The target was V-type ATP synthase subunit F, from bacteria.

Target sequence: MKSMRIVGILDKYTAEVYKFLGVEVYTCDVSQNLSDFVISKLNELKDRKEVFSVIISKNISSLIKKELRDFILSHQRPFVVEVDPVFDIDKYEDYETMIKKIVSETIGIKL

Starting nanobody, numbered sequentially along the chain: QVQLQESGGGSVQPGGSLTLSCAASGYSGIVIRTGWFRQAPGKENEGVAAIEPIDGTTTYADSVKGRFTISRDNAKDTVYLRMNSLKPEDTAIYYCASTVIRRRRGAFKLYWGQGTQVTVSS

Here is the predicted structure of the unmutated complex.
Amino acid sequence: MKSMRIVGILDKYTAEVYKFLGVEVYTCDVSQNLSDFVISKLNELKDRKEVFSVIISKNISSLIKKELRDFILSHQRPFVVEVDPVFDIDKYEDYETMIKKIVSETIGIKL
Amino acid sequence: QVQLQESGGGSVQPGGSLTLSCAASGYSGIVIRTGWFRQAPGKENEGVAAIEPIDGTTTYADSVKGRFTISRDNAKDTVYLRMNSLKPEDTAIYYCASTVIRRRRGAFKLYWGQGTQVTVSS
């Protein structure tokens, strides 16, 4: 059976959730030289034929929009899909604040 | 359109049992994995249990092995978390989450429910 793999280039907290849900993850911090790291990984992954899609969290992709767009327009595979980041509850004072932020970002992105 | 609805949360004494349900509706695509996560105030989000619907493979956090069981009802698109021998440290909001892939262009999405409170008080 030919396996189909989803790979993530994600911040730490988002990566932990997706890893638990069966995604192969590469963790990066939002820092300088982020585009070099991400584009280098995408170039490695484009040569892996089992990689169907690469998901990138929006807190990362928003910082490298031009470089990512250039990669996507230059390559037919892998598919690059932006996903919402998973919030770390330690960054919020309570559950309601966390949920409000998640809902706001989901509605703004999906709707 | 995709909706995950948790139910079955509540308050229970230590040593008690609860079963959580996660009913899914409105998606079009292939569910890759569904899992339960939990978060207590001031603590990191923790994966609890996950199930892959195609082959039934399950995964558990070490903290819940032997006490919690994840299962799926294929006919109803519902995933269950049976929690036995509950401890005060299991107190948290429990969320279900599913990863879904759509056929074209490798579109991929993580869906979350709104959460259900589980309280284990001594």

Nothing was tested at the bench, so all structures and effects on binding are computed predictions.

The first variant carried G106N in CDR3, and its predicted engagement with the target was comparable to that of the starting design. The glycine had made a backbone hydrogen bond to target S53, whereas the asparagine only grazed target F52 and F79, and binder I101 lost its contact with target F52. The starting design remained the incumbent, the best design so far.

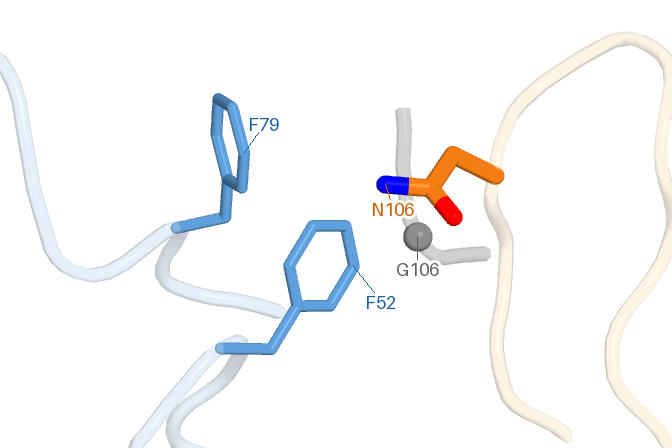
G106N near target F52 and F79, with the old binder laid onto the new pose, the old side chain gray, the new one orange and target residues blue. In every panel, a dashed line is a polar contact in that particular model; some don't hold up in repeat predictions, and the text doesn't count them.

With T99I, also in CDR3, engagement likely intensified. Both residues lay against target Y18 and L21, but isoleucine exchanges a hydroxyl for additional hydrocarbon, which probably suited these nonpolar neighbours better. The pose shifted: binder R33 gained a hydrogen bond to the backbone of target L21, and binder A50 reached the same residue, while binder I101 and F108 parted from target F52 and Y18, respectively. This variant became the incumbent.

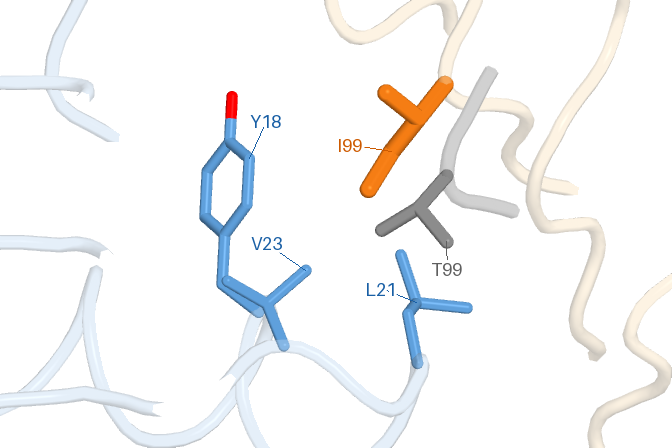
T99I with target Y18, L21 and V23.

Together, R33T in CDR1 and R103P and G106N in CDR3 were predicted to strengthen binding. Threonine preserved both the packing against target L21 and the hydrogen bond to its backbone. Proline brushed target F52, where arginine had made no lasting contact, and residue 106 moved from the edge of target V81 to rest on target F79. In the shifted pose, binder F108 gained target Y18 and V83, while binder A50 lost target L21. No single replacement could be credited, and all three were carried forward.

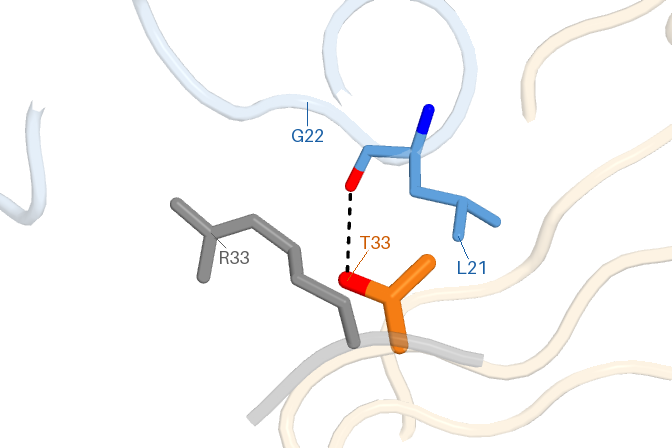
R33T with target L21 and G22.

The combined effect of T33S, I99L and N106R was to leave predicted engagement close to the incumbent's. Serine kept threonine's interactions with target L21, and arginine, like asparagine, lay against target F79. Leucine retained target Y18 but not L21. As the pose moved, binder F108 exchanged target Y18 for S53 and V81. The set appeared tolerated but was not adopted.

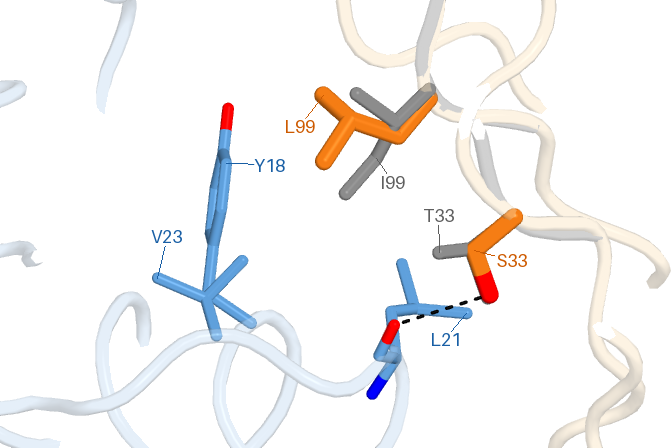
I99L and T33S with target Y18, L21 and V23, the old binder laid onto the new pose.

For the CDR3 variant L110G, predicted engagement fell sharply, and the binder could not be placed on the target with confidence. Leucine had rested against target Y18. Glycine removes that hydrophobic side chain and makes the backbone more flexible, either of which could have undermined the interface. Leucine was retained.

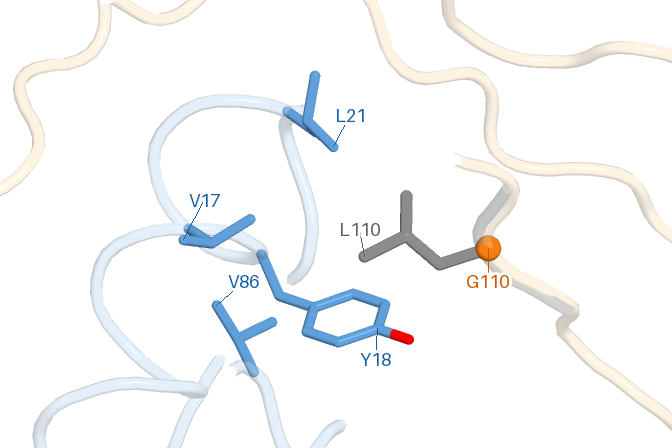
L110G laid onto the earlier design's pose, with target V17, Y18, L21 and V86.

On its own, N106R was predicted to leave binding essentially as it was. Arginine took over asparagine's contact with target F79, plausibly because its long side chain can also lie along an aromatic ring. A hydrogen bond between binder framework residue Q39 and target D88 disappeared with no evident net cost. The incumbent stood.

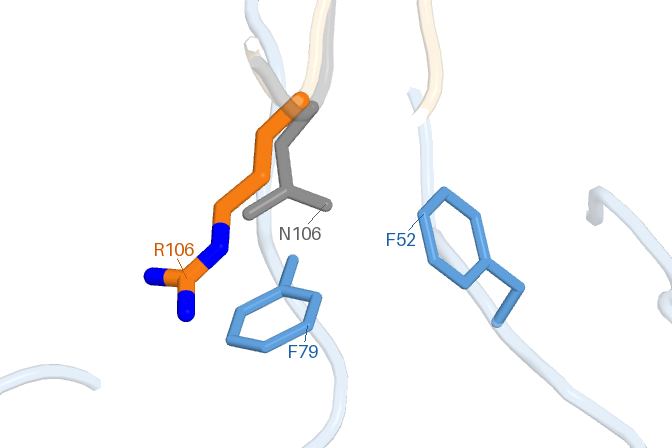
N106R with target F52 and F79.

Combining I32W and G35S in CDR1 with F108W in CDR3 left predicted engagement far below the incumbent's, with no reliable pose. Binder I32 and G35 had only skimmed target I6 and L21, respectively, whereas F108 had sat among target I6, Y18, I55 and V83. All three replacements added volume, so crowding was a reasonable explanation, although none could be singled out. The variant was discarded.

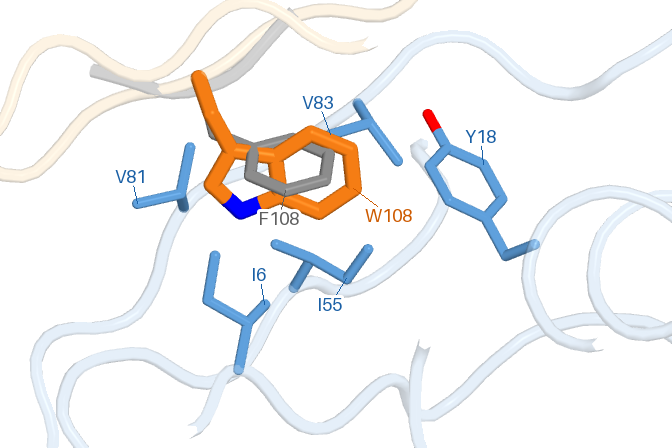
F108W laid onto the earlier design's pose, with target I6, Y18, I55, V81 and V83.

The engagement of the CDR2 variant I54D likely increased. Neither isoleucine nor aspartate made a persistent contact with the target, so the contacts did not explain the gain. An indirect effect on loop conformation or overall charge was possible. The replacement was incorporated into the incumbent.

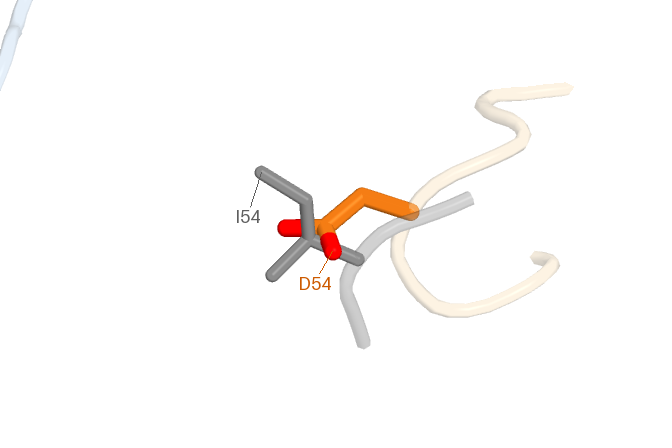
I54D, with no target residue close enough to be drawn.

L110I was predicted to weaken binding. Isoleucine still met target Y18, but the nearby binder framework residue W112 lost its contact with target V86. Because the two isomers differ in shape rather than size, branching closer to the backbone may have disturbed the local packing. Leucine stayed in place.

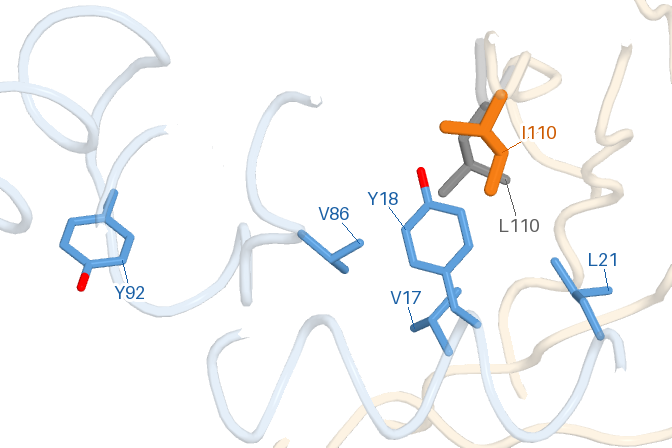
L110I with target V17, Y18, L21, V86 and Y92.

The joint effect of P103D, N106S and L110K in CDR3 was a large drop in predicted engagement, and no dependable pose emerged. In the incumbent, the proline had lightly touched target M4 and F52, the asparagine had lain on target F79, and the leucine on target Y18. Introducing charges beside these largely nonpolar residues was probably unfavourable. Lysine at 110 was a natural suspect given the earlier results there, but its effect was not isolated. None of the three was kept.

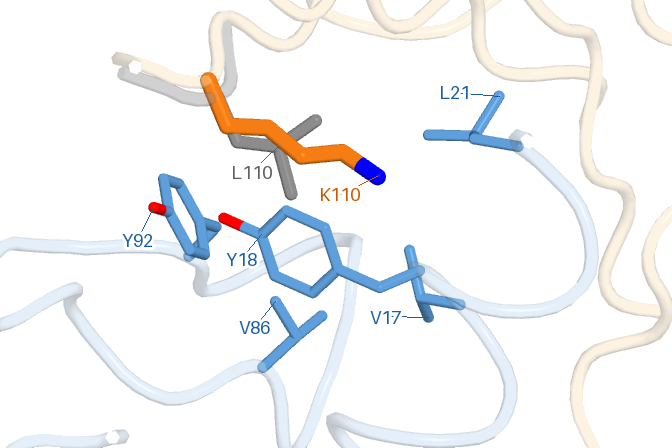
L110K laid onto the earlier design's pose, with target V17, Y18, L21, V86 and Y92.

With R104W in CDR3, engagement likely remained steady. Neither arginine nor tryptophan held a stable contact with the target, which suggested that a large aromatic side chain offered little where it had no partner. The incumbent was unchanged.

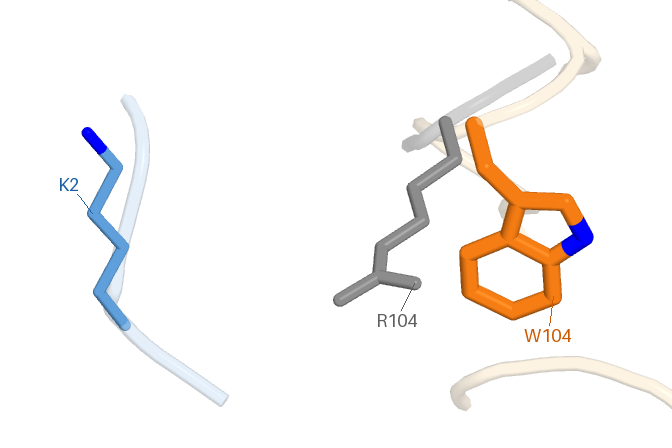
R104W with target K2.

The CDR3 replacements I101W, P103W and N106V were together predicted to weaken binding. Tryptophan at 101 lay against target F52 and F79, whereas isoleucine had only grazed target I6. Tryptophan at 103 lost proline's light contacts with target M4 and F52, and valine maintained the contact with target F79. Binder F108 gained target S53 but lost Y18. The new aromatic packing evidently did not compensate for the other changes, and the variant was set aside.

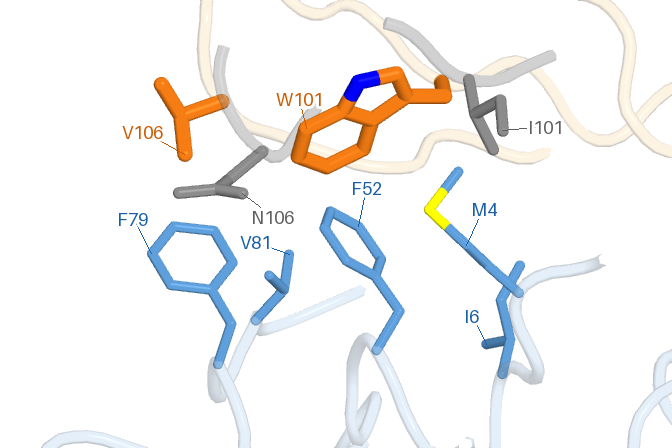
N106V and I101W with target M4, I6, F52, F79 and V81.

F108V improved predicted engagement relative to the incumbent. Phenylalanine had contacted target I6, Y18, I55 and V83; valine kept I6 and I55, gave up Y18 and V83, and added V81. Elsewhere, binder E52 formed a salt bridge with target K2, and binder P103 settled against target F52. The smaller hydrophobic side chain may have fitted the target's strand residues more comfortably, allowing the loop to seat better. This variant became the incumbent.

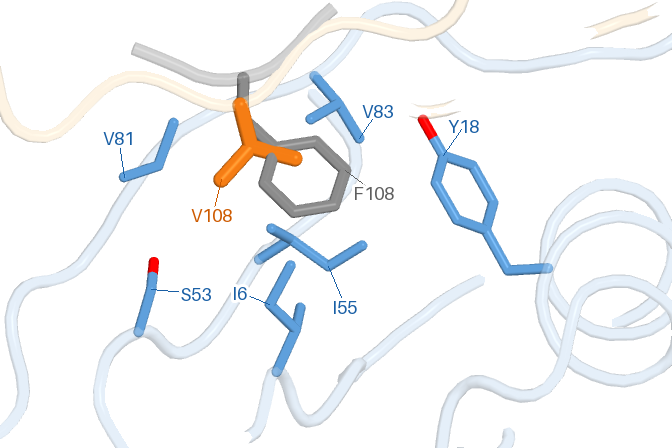
F108V with target I6, Y18, S53, I55, V81 and V83.

When E52K in CDR2 was combined with I99P and V108L, predicted engagement declined steeply. Lysine abolished the salt bridge with target K2, proline kept target L21 but lost Y18, and leucine at 108 traded target V81 for Y18. The pose shifted, bringing binder I101 onto target I6 and giving binder N106 a hydrogen bond to target S53. However, binder F37 and N45 lost target I89, and binder T59 lost target F20. Charge reversal, a backbone constrained by proline and added bulk could each have contributed. The variant was rejected.

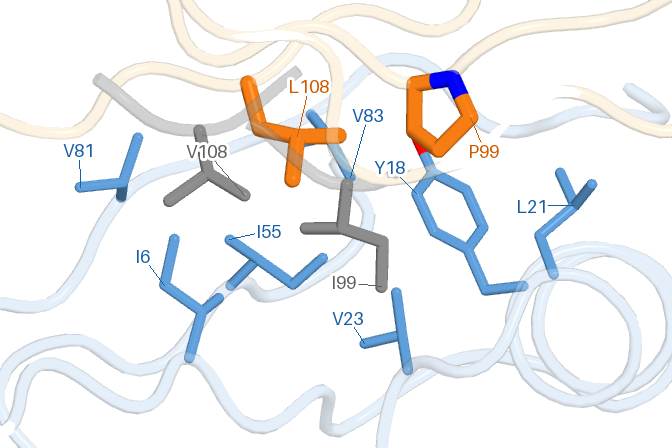
V108L and I99P with target I6, Y18, L21, V23, I55, V81 and V83.

L110I, now made in the incumbent containing V108, was again predicted to weaken binding. The contact with target Y18 persisted, but the pose moved, and binder framework residues F37, N45 and Y95 all separated from target I89. The same outcome in two backgrounds supported the inference that leucine's shape helped to position the surrounding interface, and it was retained.

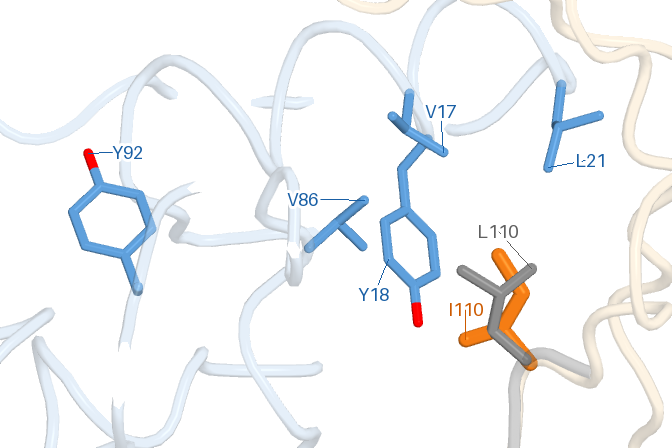
L110I with target V17, Y18, L21, V86 and Y92.

The effect of I99L alone was to keep predicted engagement level with the incumbent's. Leucine held target Y18 but released L21, and binder V108 lost target I6. Unlike position 110, this site appeared to accept either isomer, although isoleucine was kept.

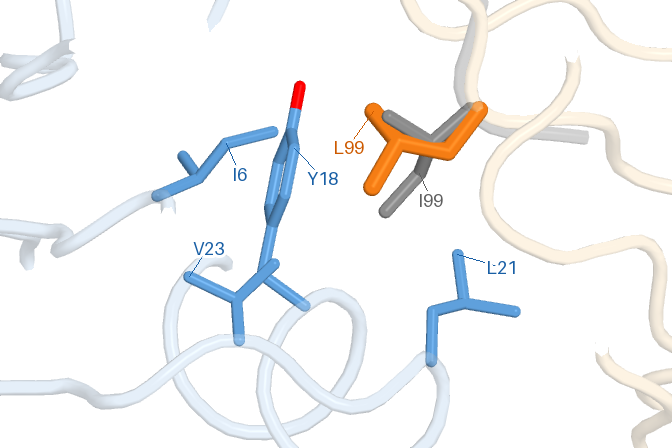
I99L with target I6, Y18, L21 and V23.

The E52D variant's engagement likely held steady as well. Aspartate preserved the negative charge but, being shorter, did not sustain the salt bridge with target K2. That bridge therefore seemed dispensable, and its loss alone was unlikely to explain the earlier decline of the variant containing E52K. Glutamate remained.

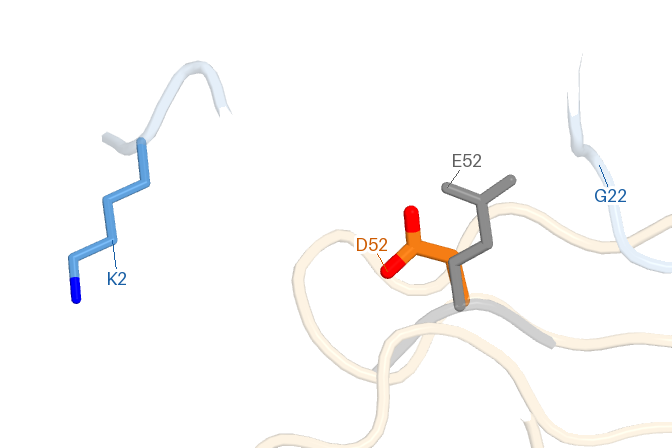
E52D with target K2 and G22.

The reversion I99T was predicted to weaken binding. Threonine only skimmed target Y18 and L21, against which isoleucine had packed, and binder I101 displaced binder P103 as a partner of target M4. This mirrored the earlier gain from T99I and again pointed to a preference for a larger nonpolar side chain here. The incumbent was kept.

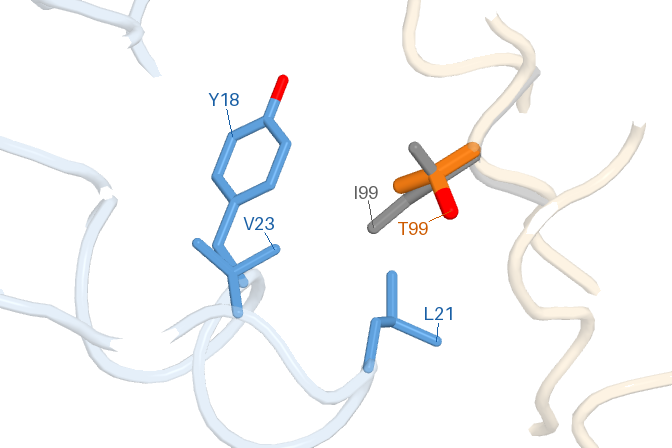
I99T with target Y18, L21 and V23.

The best design overall carried R33T, I54D, T99I, R103P, G106N and F108V. It had a confidently modelled interface and was predicted to bind far better than the starting nanobody.

Final sequence: QVQLQESGGGSVQPGGSLTLSCAASGYSGIVITTGWFRQAPGKENEGVAAIEPDDGTTTYADSVKGRFTISRDNAKDTVYLRMNSLKPEDTAIYYCASIVIRPRRNAVKLYWGQGTQVTVSS

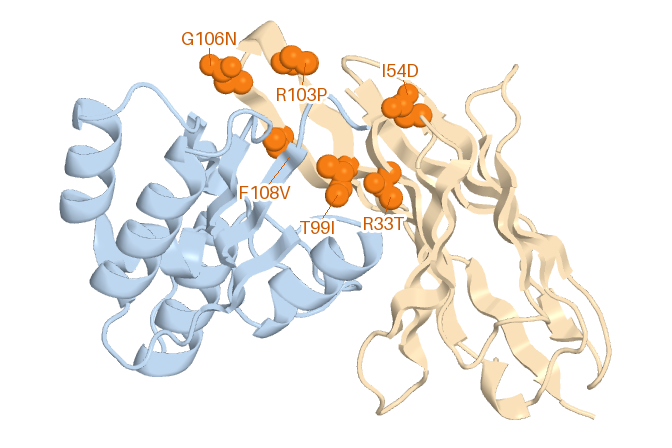
The whole final complex, with the target pale blue, the binder pale orange and the side chains that differ from the start as orange spheres.

The predictions favoured a binder that covered this target's hydrophobic surface with side chains of closely matched shape. Against the target's helical Y18 and L21, they favoured isoleucine or leucine at binder position 99, and against Y18, leucine specifically at 110. Target strand residues I6, I55 and V81 were better served by valine than by phenylalanine at binder position 108. The binder framework completed the interface, with F37 against target V17, F20, L21 and I89, W112 against target V17, V86, I89 and Y92, and N45 and Y95 also meeting target I89, although these binder positions were never varied.

The remaining preferences were less sharply defined. Binder T33 hydrogen-bonded to the backbone of target L21 and binder P103 met target M4 and F52, but neither was tested alone. Asparagine and arginine at 106 served equally against target F79, the salt bridge to target K2 appeared optional, and aspartate at binder position 54 was favoured without a direct contact. The predictions argued against glycine or isoleucine at 110 and threonine at 99. Less conclusively, since the replacements came in groups, they also argued against crowding the interface with tryptophans or placing charges against its nonpolar residues.